A minibinder against a MarR family transcriptional regulator

The target, from an unclassified Limnohabitans, had this sequence: MIADQHKIMARLVELSHWEWANLPLLKTVVGRHVYFSIVHDAIFHASGPTDRSLKQVLNHPEYTDRAVRMKLREMEDEGLITRVYNEKDKRARQIVPTAKLLDLMAKHAENTQKMLEKDFIILERQS

The starting binder, of 63 residues, had this sequence: QLSFLGQLIINNAEMVVDAVGGKEAEEIAKEVKDAVEKAGDDKEALSKIAKTVADETKKLKEQ

This is the structural model for those sequences.
Amino acid sequence: MIADQHKIMARLVELSHWEWANLPLLKTVVGRHVYFSIVHDAIFHASGPTDRSLKQVLNHPEYTDRAVRMKLREMEDEGLITRVYNEKDKRARQIVPTAKLLDLMAKHAENTQKMLEKDFIILERQS
Amino acid sequence: QLSFLGQLIINNAEMVVDAVGGKEAEEIAKEVKDAVEKAGDDKEALSKIAKTVADETKKLKEQ
Repeated sequence: MIADQHKIMARLVELSHWEWANLPLLKTVVGRHVYFSIVHDAIFHASGPTDRSLKQVLNHPEYTDRAVRMKLREMEDEGLITRVYNEKDKRARQIVPTAKLLDLMAKHAENTQKMLEKDFIILERQS
Repeated sequence: QLSFLGQLIINNAEMVVDAVGGKEAEEIAKEVKDAVEKAGDDKEALSKIAKTVADETKKLKEQ
């Protein structure tokens, strides 16, 4: 019987393989950073005012602004994001996920849930 | 009960309202919320709503 931690790590490996095969954005380190930054913003945007705008989340010390901007342009060209004029900061446009990206996020979450809930060994808890 | 995709669509519409502002954007976000709640977990209906939001978002600032 595989220990729970072995199962968890095995599912993470399976998830990583699925992500690699189905989410081309996640094949690069910059792509993963940008994608999960947008996911974070999409999930927590309705949580109220915060200092952590998407622009601030994308500003990571390990990536140059050029690398991030190139990835964002690539995503825009692939129809994953669009830019909307921001009335509060007229020098910048708000990055808005398209329907295509929202669908990818939903499929990503669904597959992750399936893999995490698909334990082949049922754990019996004697609380 | 809202699916994860439905919640993303509503949040996305609210993000546009925060950026664009105005009565027209607010009315669109309200219509989106109502439509998503009606669609429930119907993925096909939700996908159509998400495409409509994207199209309307594009129009709000290109004209």

The site combined helical surfaces of the target, around A42 and from A99 to E110, with strands bearing V84, Q94 and V96 and nearby loops. The binder met it mainly with its first helix, supported by its third. All structures and effects described here were computed, and remain unverified by measurement. Each candidate was made from the incumbent, the best design up to that point, and compared with it.

Were the binder to take on F4K and N12Q, the predicted result would be a loss of binding. Its F4 had rested on target A106 and A109, while N12 had hydrogen-bonded to the backbone of P97 and touched L102. The candidate could not be placed reliably. A charge on a nonpolar patch or a longer amide in close quarters might each have been responsible.

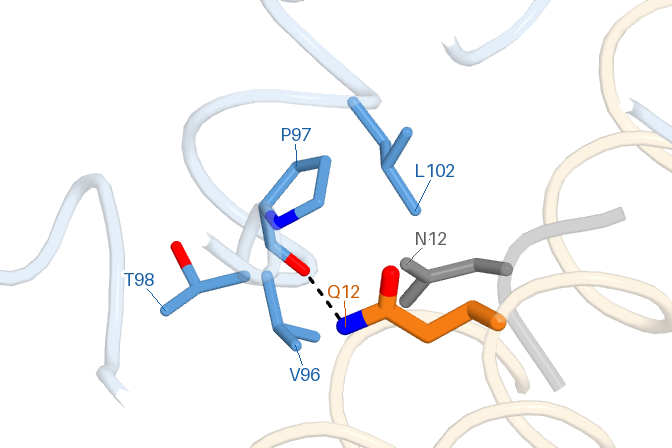
N12Q beside target V96, P97, T98 and L102, with the old side chain gray, the new one orange and target residues blue. Throughout, dashed lines are the polar contacts of just the one model drawn; the text counts only contacts that most of the models share.

Should V53L be adopted, the target was expected to be held about equally tightly. Neither side chain, in the binder's third helix, touched the target consistently. Binder F4 and A19 gained target I43 and V84, while M15 and V16 lost packing around V96. The incumbent stayed.

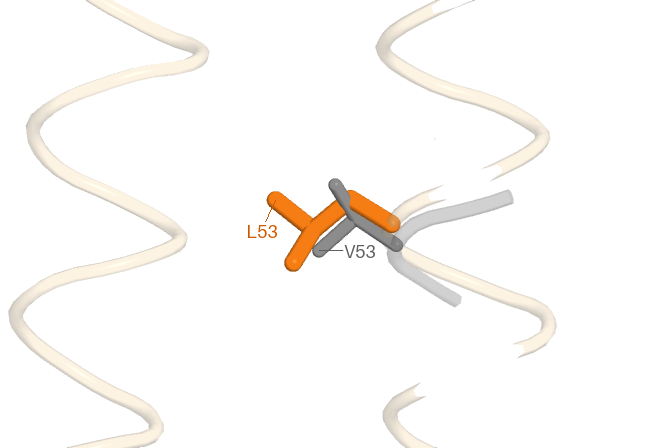
V53L, with no target residue near enough to be drawn.

M15Q, when compared with the incumbent, produced roughly equivalent predicted binding and was not kept. The methionine had lain against target H45, Q94 and V96. Glutamine is similar in length but polar; with its placement uncertain, the tie said little about the position.

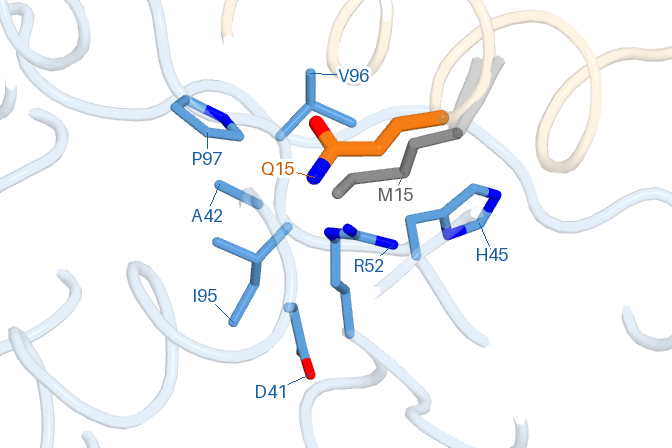
M15Q among target D41, H45, I95 and V96.

With N11L, the modelled result was a loss of binding. Binder N11 had hydrogen-bonded to the backbone of target A42, which a leucine side chain cannot do. No dependable complex emerged, but a polar group plausibly suited this spot better.

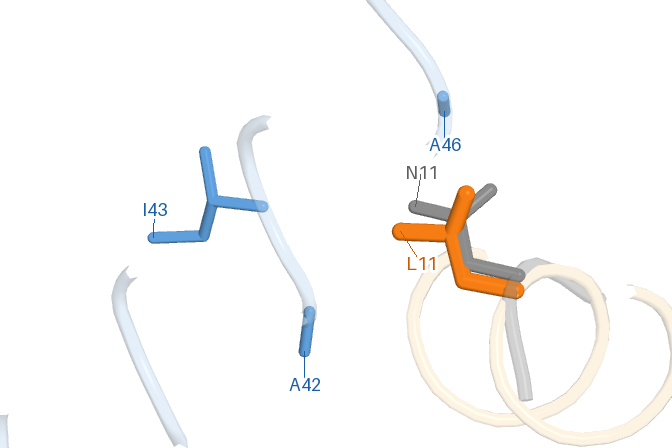
N11L near target A42, I43 and A46.

Should L5D be adopted, the target was predicted to be held more weakly. Binder L5 had covered target L102 and A106. The new arrangement was unresolved, though burying a carboxylate against such side chains would cost hydration and offer little in return.

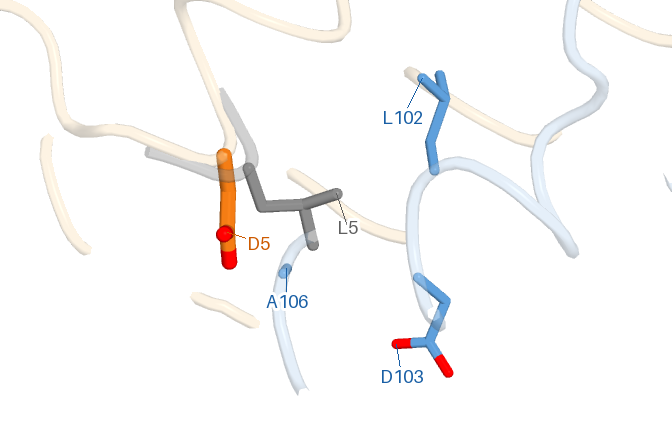
L5D near target L102, D103 and A106.

L5Q with L8F produced looser computed binding. Both leucines had touched target L102, with L8 also reaching A42 and M105. This candidate likewise lacked a trustworthy placement, and polarity at position 5 could not be separated from bulk at position 8 as the cause.

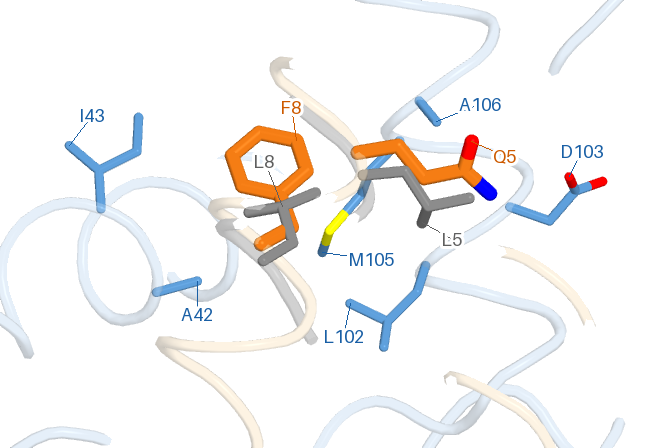
L5Q and L8F facing target A42, L102, M105 and A106.

Were the binder to take on D18K, essentially no change in binding would be expected. The aspartate had hydrogen-bonded to target H45, which the lysine only grazed. That bond apparently contributed little, and the incumbent stayed.

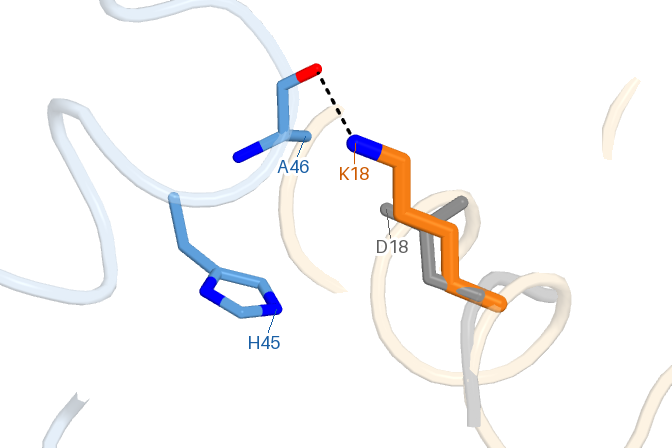
D18K beside target H45 and A46.

With A50W, the target was predicted to be held more weakly. Binder A50, in the third helix, had sat against target A99. An indole probably needed more room than that close approach allowed, although the candidate's position was too uncertain to confirm it.

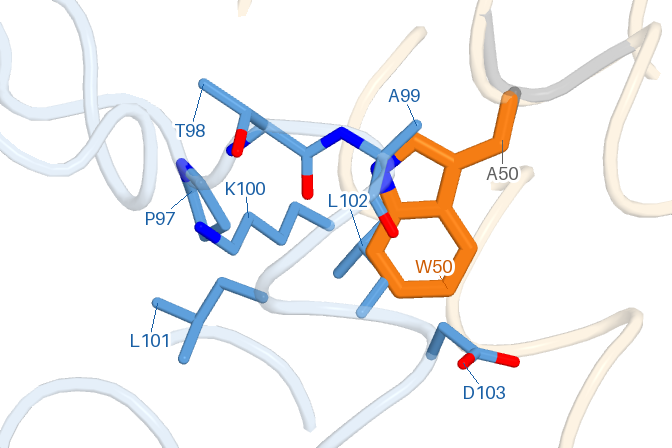
A50W, laid onto the earlier design's pose, near target T98, A99 and L102.

N12A produced tighter predicted binding and became the incumbent. The binder gave up its hydrogen bond to the backbone of target P97, and the alanine merely brushed V96, P97 and L102. However, binder F4 gained target I43, and M15 gained D41 and A42. A smaller residue may have let the helix settle more favorably, outweighing the lost bond.

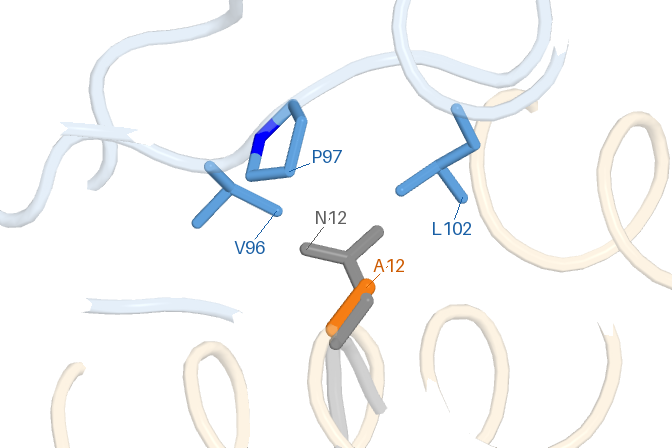
N12A beside target V96, P97 and L102.

Were the binder to take on M15R, the modelled result would be an improvement in binding. Where methionine had only packed, arginine formed a salt bridge with target D41, hydrogen-bonded to the backbones of R52 and I95, and lay against R52 and V96. These polar partners plausibly paid for bringing a charge into the interface. Binder F4 gained target V39 and M105, N11 traded its bond to A42 for one to D41, and L8 and D18 lost their links to A42 and H45, respectively. The mutation was carried forward.

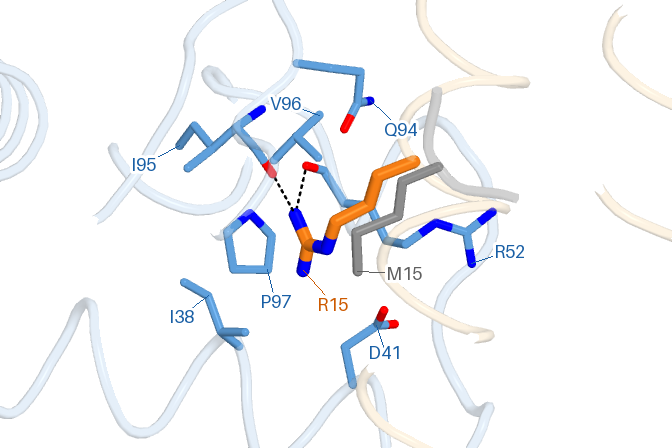
M15R among target D41, R52, I95 and V96.

Should A54D and L60F be adopted, the target was expected to be held more tightly. Both third-helix positions had made only marginal contact. Binder D54 now lay against target T98 and A99 and hydrogen-bonded to the A99 backbone, while the larger F60 reached V84. Binder E62 also gained a backbone-to-backbone bond with target R83 and a salt bridge with R93. The third helix seemed more fully engaged, and the pair was kept, with the credit undivided.

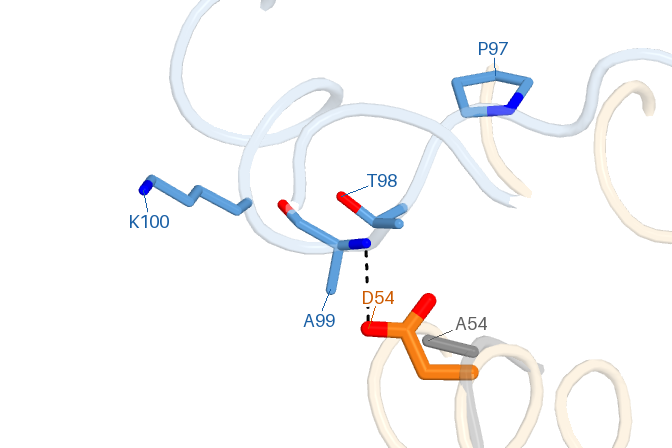
A54D beside target P97, T98, A99 and K100.

R15I with Q63K produced tighter computed binding and became the incumbent. Isoleucine surrendered the arginine's bonds to target D41 and I95 and packed on H45 and Q94 instead. Neither terminal residue held a consistent contact in this comparison. Binder F60 gained a backbone-to-backbone bond with target Y85, while F4, N11 and A19 lost V39, D41 and V84, respectively. The salt bridge was evidently dispensable, although neither mutation could be credited alone.

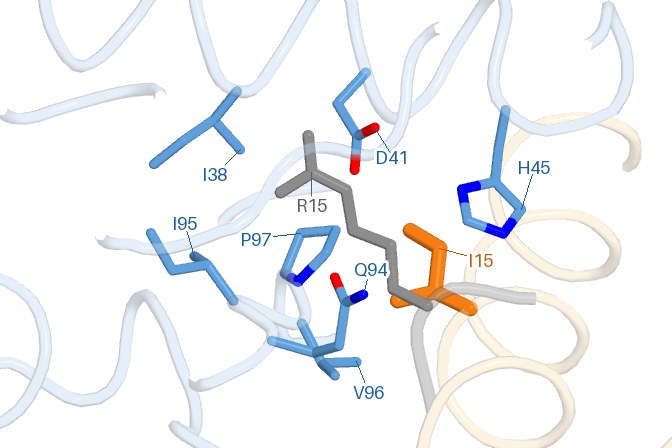
R15I among target D41, H45, Q94 and I95.

Were the binder to take on D18W and E62Q, the predicted result would be a loss of binding. Tryptophan left target H45, where the aspartate was again bonded, for P49, T50 and D51, and its backbone bonded to K88. Binder Q62 retained the backbone bond with target R83, but the salt bridge to R93 became a neutral hydrogen bond. Either the displaced contacts or the missing charge could have mattered.

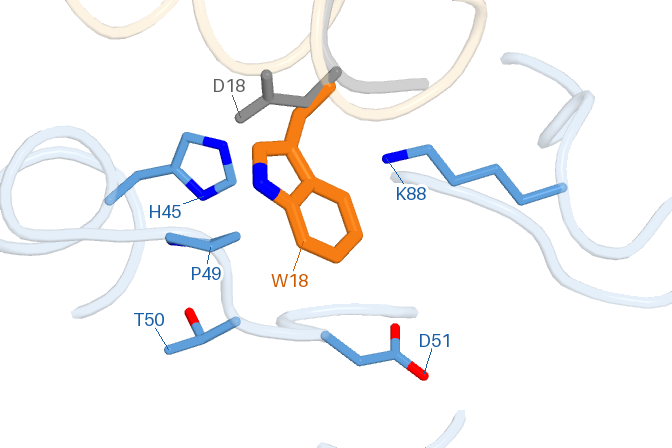
D18W near target H45, P49, T50, D51 and K88.

With A19E and E62Q, the target was predicted to be held far more weakly. Binder A19 had lain on target Q94 and bonded backbone to backbone with E87; glutamate lost both, making a backbone bond to N86 instead. Q62 kept target R83 but lost R93. Since the preceding candidate shared E62Q and suffered less, a large, charged residue at position 19 was the likelier source of the extra damage.

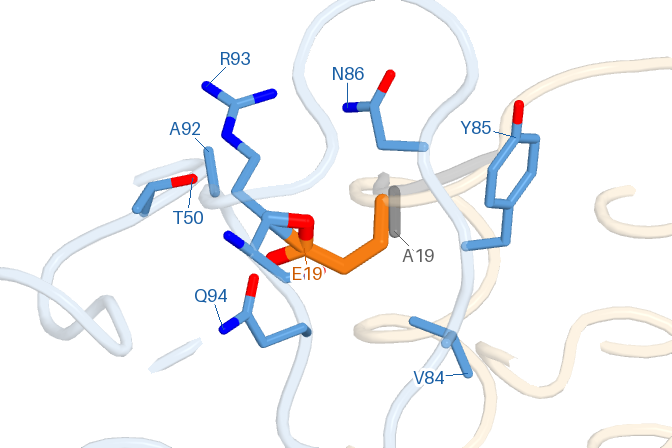
A19E near target V84, Y85, N86 and Q94.

F4W with K51R produced looser modelled binding. Tryptophan preserved the phenylalanine's contacts with target I43, A106 and A109 and added A42, while binder position 51 stayed at the fringe of A99. Binder N11 also gained packing on target H45, and E62 a salt bridge with R83. These added contacts did not explain the decline.

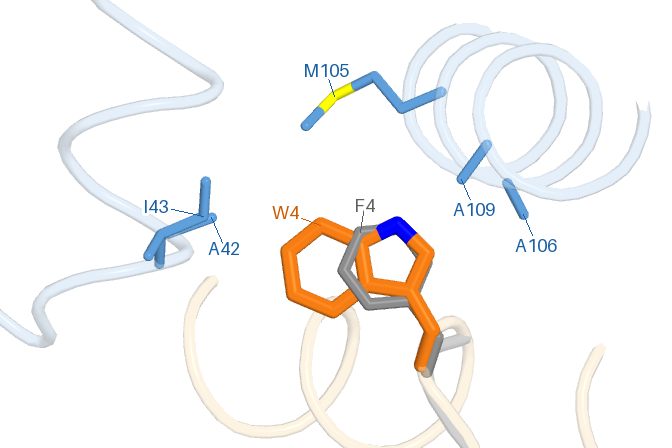
F4W among target A42, I43, M105, A106 and A109.

Were the binder to take on I9V and E56D, an improvement in binding would be expected. Position 9 only skimmed target L102 before and after, and position 56 made no lasting contact. Binder S47 gained a hydrogen bond to target D103, and K61 a backbone bond to R93, while T57 lost T82 and V96, and K61 lost T82. The pair was kept; any benefit of the shorter side chains appeared indirect.

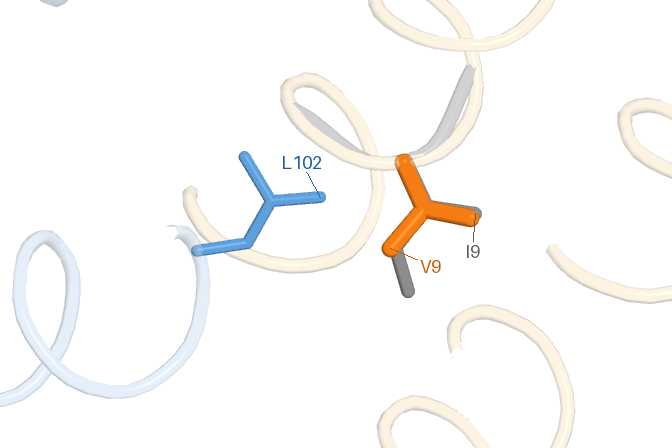
I9V beside target L102.

Should I15R and K63Q be adopted, the target was predicted to be held more weakly. Arginine recovered its bonds to target D41 and I95 at the expense of the isoleucine's packing on H45 and Q94. Binder K63 now lay against target Y85, a contact glutamine lacked. Binder F4 and A19 gained packing, but L8 and N11 lost target A42, and D18 its bond to H45. This reversal again favored I15 with K63, without separating their contributions.

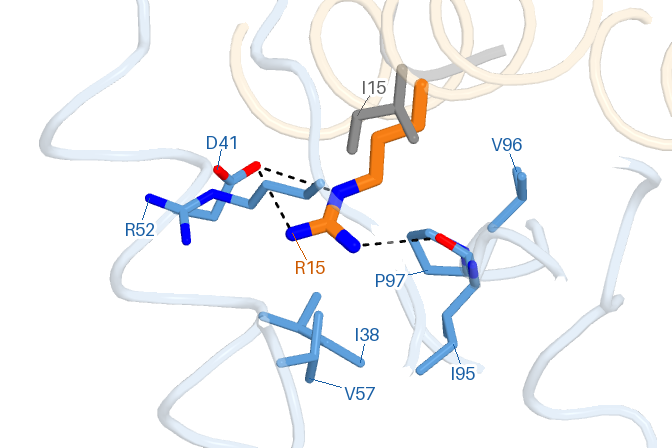
I15R among target D41, R52, I95 and V96.

The best design overall carried I9V, N12A, M15I, A54D, E56D, L60F and Q63K. It was predicted to bind far better than the start, with a confidently modelled interface.

Its sequence was: QLSFLGQLVINAAEIVVDAVGGKEAEEIAKEVKDAVEKAGDDKEALSKIAKTVDDDTKKFKEK

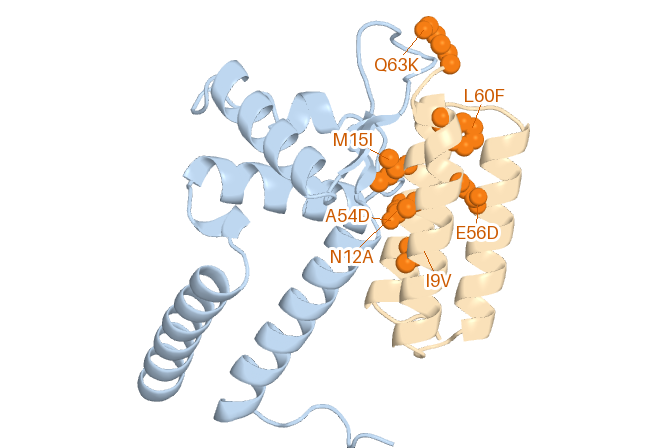
The final complex, with the target pale blue, the binder pale orange and side chains differing from the start as orange spheres.

The predictions favored a nonpolar first-helix face, with binder F4, L5 and L8 covering target A42, I43, L102, M105, A106 and A109, and V16 and V20 on the strands. They favored a polar N11 near the A42 backbone and small residues at binder positions 12, 19 and 50. At position 15, arginine outdid methionine, but isoleucine against target H45 and Q94, paired with K63, did better still. Toward the binder's far end, they favored D54 at the target A99 backbone together with an aromatic F60 on V84 and Y85, while binder K43 and S47 supplied polar links to target E110 and D103. They argued against charge on the nonpolar face and bulk at close approaches and, less certainly because those mutations came in pairs, against tryptophan at 4 or 18 and neutralizing E62.